The target was a VapC family toxin from a type II toxin-antitoxin system of Nguyenibacter vanlangensis: MYFDSQALTALLSDEALARKLAPAIQADWKRMTTPLAVVETVLALGKPHEPGKTHAETQDAVASFLDAHDIELRDMPPGSKLVPLAGEAAGNIAAPDVVHCLNAACAAYYEMEMFRIDDALAALPGLPGLQSRDTTGDVDSEI

The starting design was a 76-residue minibinder: MSDEDEEEILRQIGELKERELRRAAEYAEDADDDAIEWFIDQLEGVFGPFFDEEALRSFRRELRRRIARFRRRRRR

The two are predicted to dock like this:
Amino acid sequence: MYFDSQALTALLSDEALARKLAPAIQADWKRMTTPLAVVETVLALGKPHEPGKTHAETQDAVASFLDAHDIELRDMPPGSKLVPLAGEAAGNIAAPDVVHCLNAACAAYYEMEMFRIDDALAALPGLPGLQSRDTTGDVDSEI
Amino acid sequence: MSDEDEEEILRQIGELKERELRRAAEYAEDADDDAIEWFIDQLEGVFGPFFDEEALRSFRRELRRRIARFRRRRRR
């Protein structure tokens, strides 16, 4: 499984979601991310709200999450492979974002499936009638 | 895959680089030196596939220069 910044941000910002999905996160023995996803996650979470806390605490929280779930931080693939793969990902998306396209290219290069919050929730046993709504990491956000 | 698609991806990577340079200065506002060095190392990891060693040194130098200017303006 490849963990992009959307998945990491959702799991790090919602402790109850992370606990619920912990079995799904660890179900595949191959778990990885890249510096792109890590940087974007740290920046998306921002500094903690508590006085005297800084971006260093957010950085430490991300690193601790990767360690706790044995998610390997691998190097970015060569640019000669990334650019074509990102272009293919962009062709499959109606309004592509370059960060999303680069994450998809990393997953493709390493032959990994992307971890998707919605798919992991749908695969949980004994949850009939749960209405899957939101890929932004809010499991129970109703409209 | 066309050359036009690859050129567009490369252009967007250049825009991403400028965005990350801006965001790194905001990160450095309140981070300690060890946290800043970690963040710089991760950004070099992100852009290393697209730059040679000279371009990476230039990126790191520019990043440090922006951080230093931002911290001087903030006066702590």
């Amino acid at each position: 499984m490849y963990f992009d910044s959307q998945a990491l941000t959702a799991l790090l910002s919602d402790e109850a979601l992370a606990r619920k999905l912990a079995p799904a996160i660890q179900a595949d023995w191959k778990r990885m991310t890249t510096p792109l996803a890590v940087v974007e996650t740290v920046l998306a979470l921002g500094k903690p709200h508590e006085p005297g806390k800084t971006h260093a605490e957010t950085q430490d929280a991300v690193a601790s999450f990767l360690d706790a779930h044995d998610i390997e931080l691998r190097d970015m693939p060569p640019g000669s492979k990334l650019v074509p793969l990102a272009g293919e990902a962009a062709g499959n998306i109606a309004a592509p974002d370059v960060v999303h396209c680069l994450n998809a290219a990393c997953a493709a290069y390493y032959e990994m499936e992307m971890f998707r919050i919605d798919d992991a929730l749908a695969a949980l046993p004994g949850l009939p009638g749960l209405q899957s709504r939101d890929t932004t990491g809010d499991v129970d956000s109703e409209i | 895959m066309s050359d036009e698609d690859e050129e567009e991806i490369l252009r967007q990577i250049g825009e991403l680089k400028e965005r990350e340079l801006r965001r790194a200065a905001e990160y450095a506002e309140d981070a300690d030196d060890d946290a800043i060095e970690w963040f710089i190392d991760q950004l070099e990891g992100v852009f290393g596939p697209f730059f040679d060693e000279e371009a990476l040194r230039s990126f790191r130098r520019e990043l440090r220069r922006r951080i230093a200017r931002f911290r001087r303006r903030r006066r702590r």

The site was largely helical. At one end, target Val83, Val98, Val99 and Leu102 formed a hydrophobic patch. Target Val39, Val42 and Leu43 continued that surface through the middle, beside Glu40, and the far end turned polar around target Lys47, His55, Gln59 and Asp60. The binder laid its first two helices across it.

All structures and changes in binding described here were computed, not measured. Each candidate was made from the template, meaning the best design up to that point.

## Candidate 1

Ile9Leu, Leu16Lys and Glu20Tyr were assessed together, and the variant was predicted to bind about as strongly as the template, which was kept. In helix 1, binder Glu20 had sat close to the like charge of target Glu40. Tyr20 hydrogen-bonded to that carboxylate instead, and Lys16 formed a salt bridge with it. However, binder contacts with target Gly87, Val98 and Leu102 disappeared, so lost packing may have cancelled the better electrostatics.

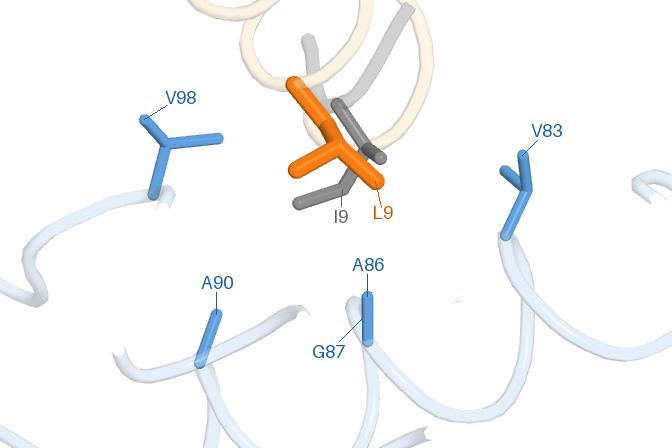
Ile9Leu, with the old side chain in gray, the new one in orange and target residues, including Val83, Ala86 and Gly87, in blue. Only one of the repeated predictions is pictured each time, with dashes for its possible hydrogen bonds; the text goes by what most predictions agree on, which may be fewer bonds.

## Candidate 2

In silico, the affinity of the Met1Leu, Leu16Phe and Phe50Glu variant declined relative to the template. Binder Phe50, in helix 2, had rested against target Gly79, Leu82 and Val83, where glutamate found no lasting partner. Phe16 added contacts with target Leu36 and Leu102, while Leu1 let go of target Pro84. Putting a charge against a nonpolar surface seemed the likeliest cost.

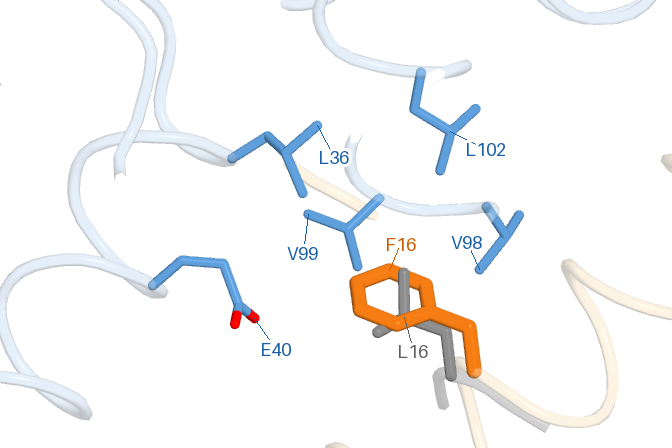
Leu16Phe beside target Leu36, Val98, Val99 and Leu102.

## Candidate 3

Relative to the template, Glu20Val, Tyr27Glu and Ala35Leu greatly weakened the predicted association. Binder Tyr27, late in helix 1, had covered target Val42, Leu43 and His55 and hydrogen-bonded to Gln59. Glutamate managed only contact with target Leu43 and a hydrogen bond to His55. Val20 engaged nothing steadily, Leu35 met target Gln59 instead of Ala56, and binder Arg23 lost its salt bridge to target Glu40. Losing the aromatic ring probably contributed.

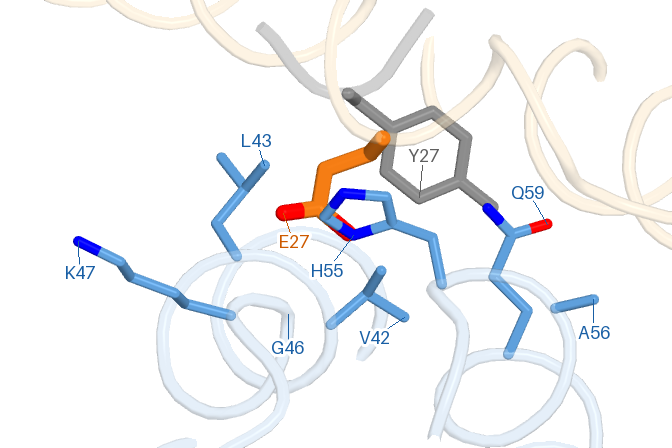
Tyr27Glu among target Val42, Leu43, His55 and Gln59.

## Candidate 4

Applied to the template, Met1Leu, Ile13Leu and Phe39Gln disfavored binding in the model. Leu1 preserved methionine's contacts. Binder Ile13, however, had sat against target Leu102, which leucine only grazed. In helix 2, binder Phe39 had covered target Val39 and Leu43, and the polar glutamine scarcely reached them. Looser hydrophobic packing from either helix could explain the decline.

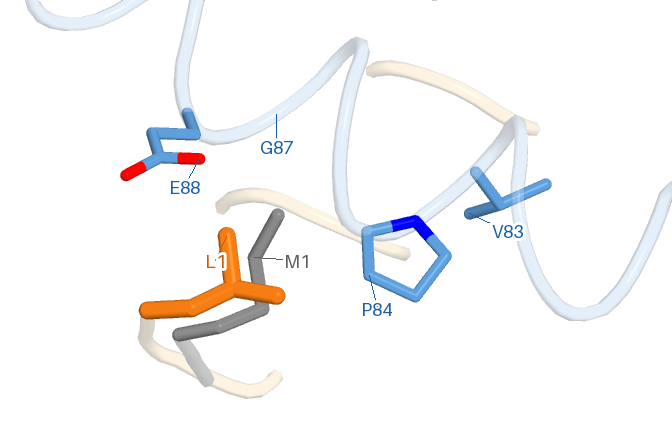
Met1Leu near target Pro84 and Gly87.

## Candidate 5

Per the model, binding after Glu20Tyr, Asp30Glu and Phe39Gln moved neither clearly up nor down, and the template stayed. Gln39 again made only glancing contact, and Glu30, in the binder's loop, exchanged aspartate's bonds to target Lys47 and His55 for contact with Pro48. Tyr20 hydrogen-bonded to target Glu40 and lay over target Val39 and Leu43, perhaps making up for the ring that had left that same surface.

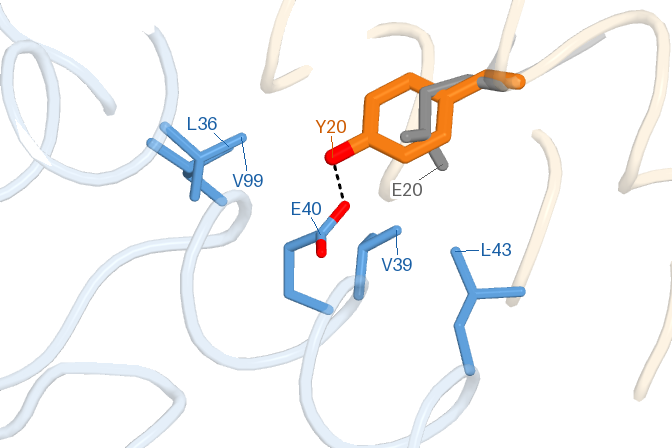
Glu20Tyr with target Val39, Glu40 and Leu43.

## Candidate 6

With Glu6Gln, Glu26Gln and Phe50His in place, the binder was predicted to hold the target far more loosely. It could not be placed reliably, so there were no new contacts to interpret. In the template, binder Glu6 touched target Val83 and binder Glu26 had no steady partner. The more polar ring at position 50 was a reasonable suspect, given the earlier glutamate there, but neither was tested alone.

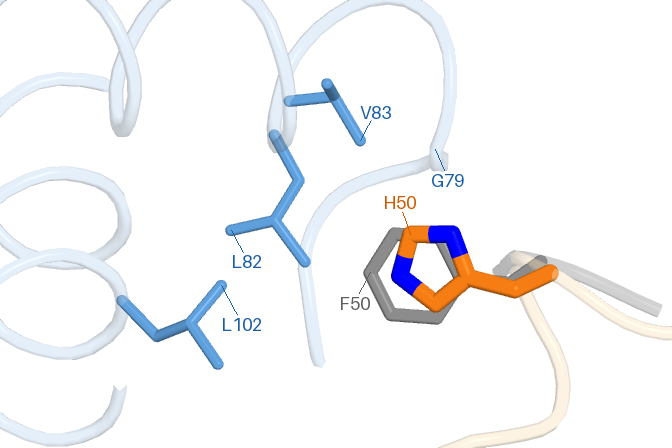
Phe50His with target Gly79, Leu82, Val83 and Leu102.

## Candidate 7

When Tyr27Trp, Asp30Thr and Ala35Gln were assessed, modelled binding was about as strong as the template's, and none was carried forward. Trp27 spanned target Val42, Leu43, His55 and Gln59, and Gln35 added contact and a backbone hydrogen bond with target Gln59. Thr30 gave up aspartate's salt bridge to target Lys47 and hydrogen bond to His55, which may have offset those gains.

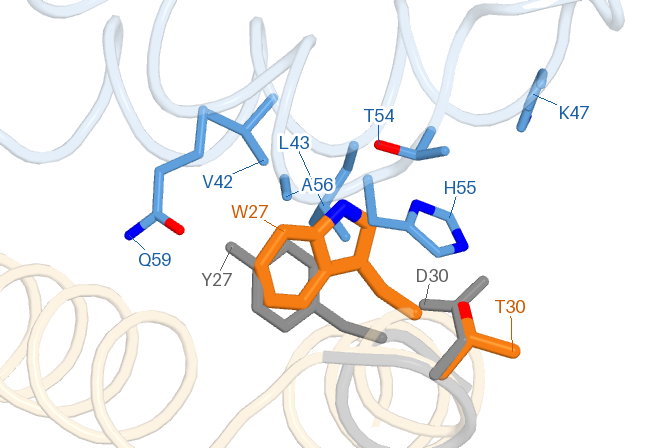
Tyr27Trp and Asp30Thr near target Val42, Leu43, Lys47, His55 and Gln59.

## Candidate 8

The computed affinity of the Ala35Gln and Gln42Met variant improved over the template. In helix 2, binder Gln42 had touched only target Val39, whereas the flexible, nonpolar methionine also reached target Pro35 and Leu73. Gln35 kept alanine's contact with target Ala56 and again engaged Gln59. Each side chain seemed suited to its surroundings, though their contributions could not be separated. This candidate became the template.

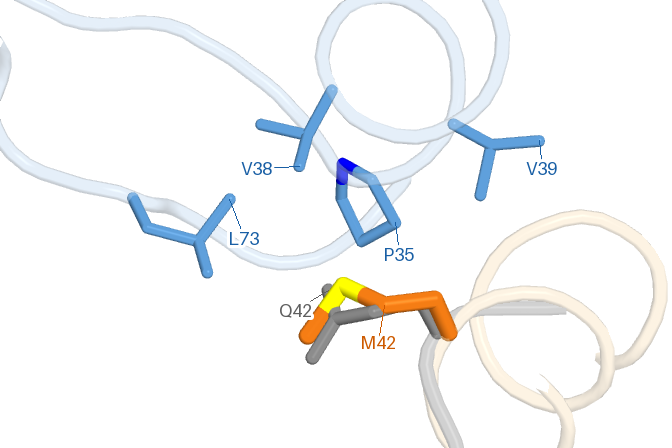
Gln42Met among target Pro35, Val38, Val39 and Leu73.

## Candidate 9

Compared with the new template, Glu20Leu and Val46Thr weakened the modelled association. Leu20 removed the like charge beside target Glu40 and touched Val39. Binder Val46 had leaned on target Pro35 and Leu36; threonine hydrogen-bonded to the Leu36 backbone but lost Pro35. That bond may not have repaid the cost of taking a hydroxyl out of water, although Leu20 could also have contributed.

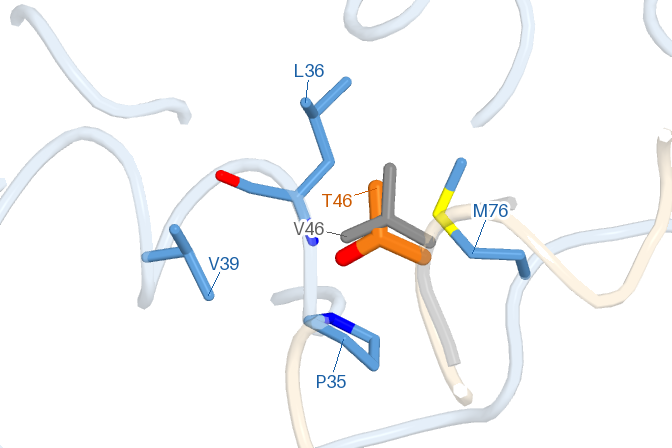
Val46Thr beside target Pro35, Leu36 and Val39.

## Candidate 10

Introduced into the template, Leu10Met, Tyr27Trp and Trp38Arg favored binding in the prediction. Met10 touched target Val83 as leucine had. Trp27 lost tyrosine's hydrogen bond to target Gln59 but spread its larger ring onto that residue and Gly46. Arg38 gave up tryptophan's contacts with target Val38 and Val42 and formed a salt bridge with Asp60, while binder Phe39 now reached target Val42.

The new charge pair was an attractive explanation, since Trp27 had earlier appeared in a neutral combination, but nothing isolated it. All three substitutions passed into the template, joining Gln35 and Met42.

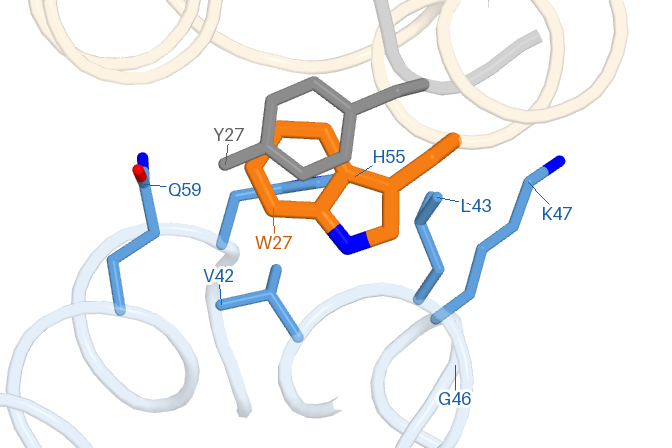
Tyr27Trp against target Val42, Leu43, Gly46, His55 and Gln59.

## Candidate 11

After Glu29Asp, Asp30Ser and Phe50Val, predicted binding moved downward from the template. Binder Glu29 had been pairing with target Lys47, and the shorter aspartate lost that bridge. Position 30 was marginal before and after. Val50 merely brushed target Leu82, where phenylalanine had also covered Gly79, Val83 and Leu102, suggesting that this position needed bulk as well as hydrophobicity.

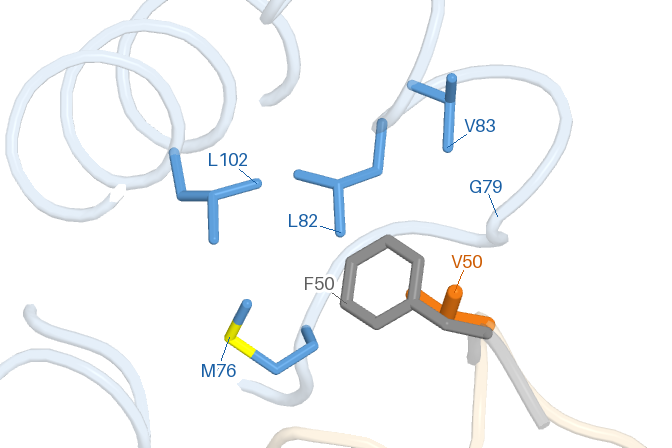
Phe50Val with target Gly79, Leu82, Val83 and Leu102.

## Candidate 12

Once Gln12Val, Met42Leu and Leu43Tyr were introduced, the binder was expected to bind far more loosely than the template. No trustworthy arrangement of the complex emerged, leaving the cause open. Binder Gln12 had lain against target Val98, and binder Met42 and Leu43 had converged on target Val39. A branched leucine next to a bulky tyrosine might have fitted poorly there.

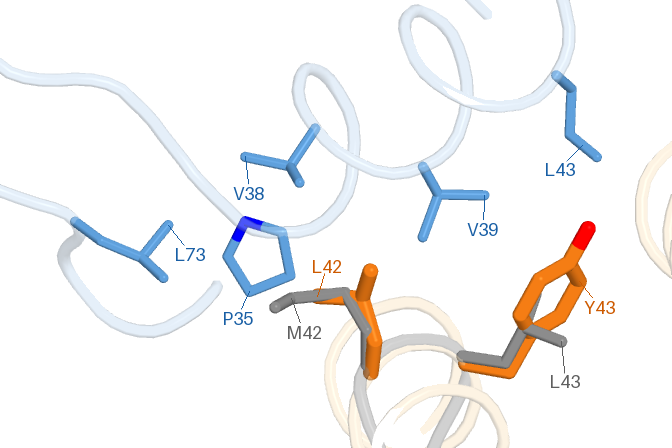
Binder Met42Leu and Leu43Tyr near target Pro35, Val38, Val39 and Leu73.

## Candidate 13

The Arg23Tyr, Arg38Glu and Phe39Glu variant was assessed next and was predicted to bind less strongly than the template. The arginines' salt bridges to target Glu40 and Asp60 vanished, although Tyr23 still touched target Leu43. Glu39 offered a hydrogen bond to target Gln59 in place of broad packing, and binder Trp27 lost target Val42 and Leu43. Carboxylates appeared ill suited to this hydrophobic surface with acidic edges.

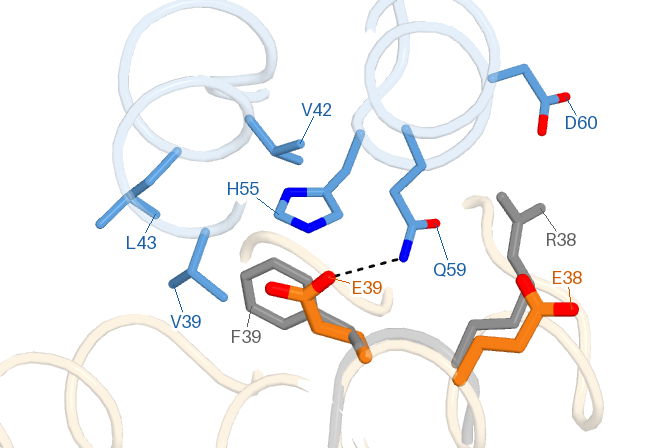
Phe39Glu and Arg38Glu near target Val39, Val42, Gln59 and Asp60.

## Candidate 14

In silico, affinity with Gln12Ala and Ala28Leu fell far below the template's. The binder's placement was too uncertain for contacts to explain why. In helix 1, Gln12 had touched target Val98, while binder Ala28 had no persistent target contact. Both candidates that replaced Gln12 fared very poorly, hinting that it mattered, but each carried other substitutions.

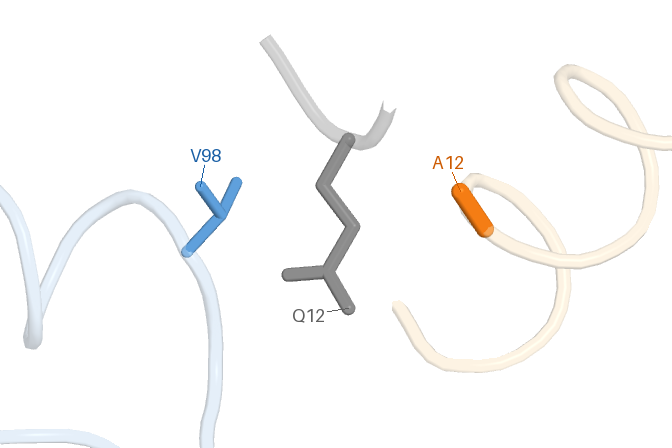
Gln12Ala beside target Val98, with the variant superimposed on the template's pose.

## Candidate 15

Relative to the template, Ile13Met and Arg23Ala sharply weakened the computed association. Met13 kept isoleucine's contact with target Leu102 and added Val98, but nearby binder Ile9 lost target Val83 and Gly87. Ala23 still touched target Leu43 but could not pair with Glu40. The missing salt bridge, disturbed packing along helix 1, or both could have been responsible.

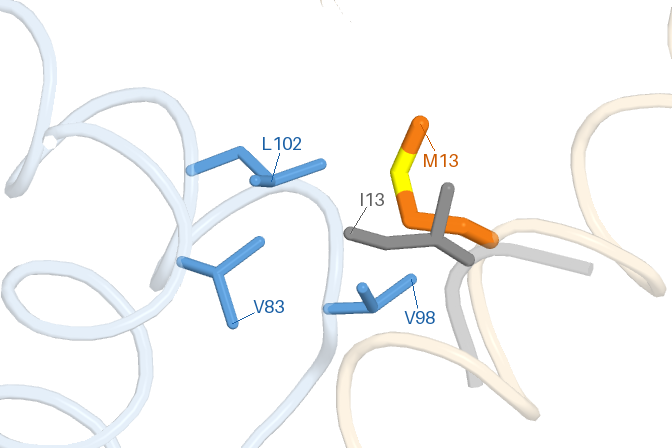
Ile13Met among target Val83, Val98 and Leu102.

## Candidate 16

Applied to the template, Met1His and Trp27Asp strongly disfavored predicted binding. His1 lost methionine's hold on target Pro84 and Gly87. Asp27 touched target Pro48 and hydrogen-bonded to His55, but abandoned Val42, Leu43, Gly46 and Gln59. Binder Gln35 also lost its hydrogen bonds to target Gln59. As with glutamate earlier, an acid at position 27 seemed unable to replace a broad ring.

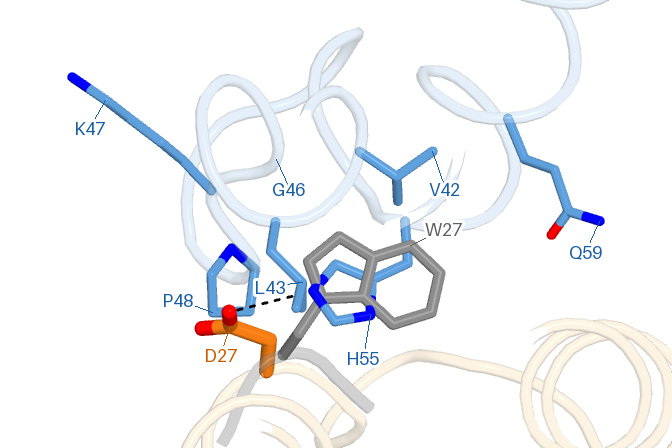
Trp27Asp with target Val42, Leu43, Pro48, His55 and Gln59.

## Candidate 17

Per the model, Glu29Arg and Ala31Ile left binding about level with the template, and neither was retained. Arg29 lost glutamate's salt bridge to target Lys47, while Ile31, in the binder's loop, kept alanine's contact with target His55 and added Ala56. The effects may have balanced, or both positions may have mattered little.

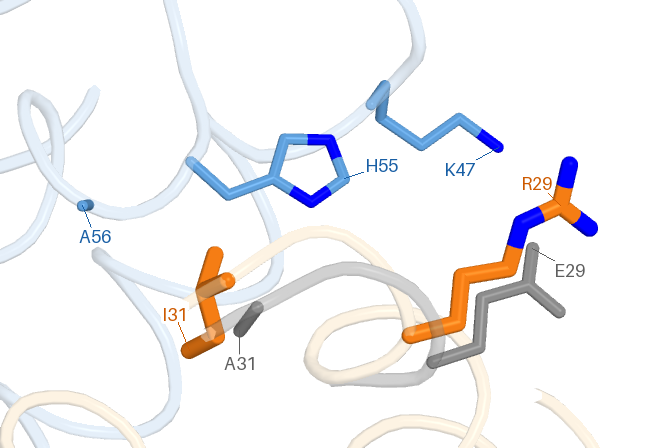
Ala31Ile and Glu29Arg near target Lys47, His55 and Ala56.

## The final design and the target's preferences

The best design was candidate 10, which carried Leu10Met, Tyr27Trp, Ala35Gln, Trp38Arg and Gln42Met. It was predicted to bind far better than the starting design, with a confidently modelled interface.

Its sequence was: MSDEDEEEIMRQIGELKERELRRAAEWAEDADDDQIERFIDMLEGVFGPFFDEEALRSFRRELRRRIARFRRRRRR

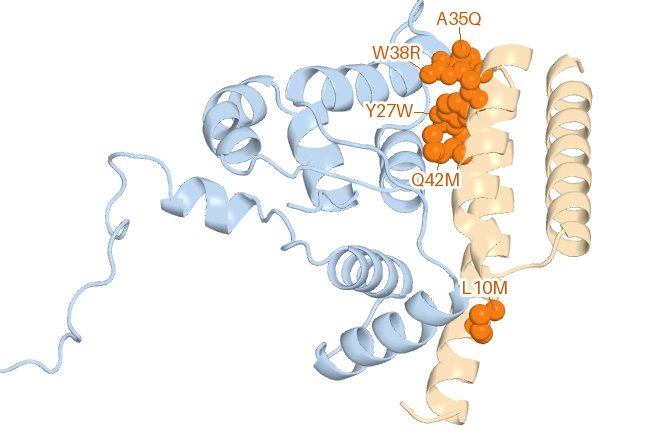
The final complex, with the target in pale blue, the binder in pale orange and side chains that differ from the start as orange spheres.

The predictions favored a hydrophobic binder face with matching charges at its edges, though every positional preference was inferred from grouped substitutions. Aromatic rings appeared to carry the interface: tryptophan or tyrosine at binder position 27 over target Val42, Leu43 and His55, Phe39 over target Val39 and Leu43, and Phe50 against target Leu82 and Val83. Binder Ile9, Ile13, Leu16, Met42 and Val46 supplied the surrounding nonpolar packing.

At the edges, the favored arrangement paired binder Arg23 with target Glu40, binder Arg38 with target Asp60, and binder Gln35 with target Gln59. Binder Gln12 seemed worth keeping, while positions 29 to 31 tolerated some change. Binder Glu20 remained near a like charge, and tyrosine there was a plausible but unproven alternative. The predictions argued against acids at binder positions 27, 39 and 50, a small or polar replacement for Phe50, and removal of the arginines facing the target's carboxylates.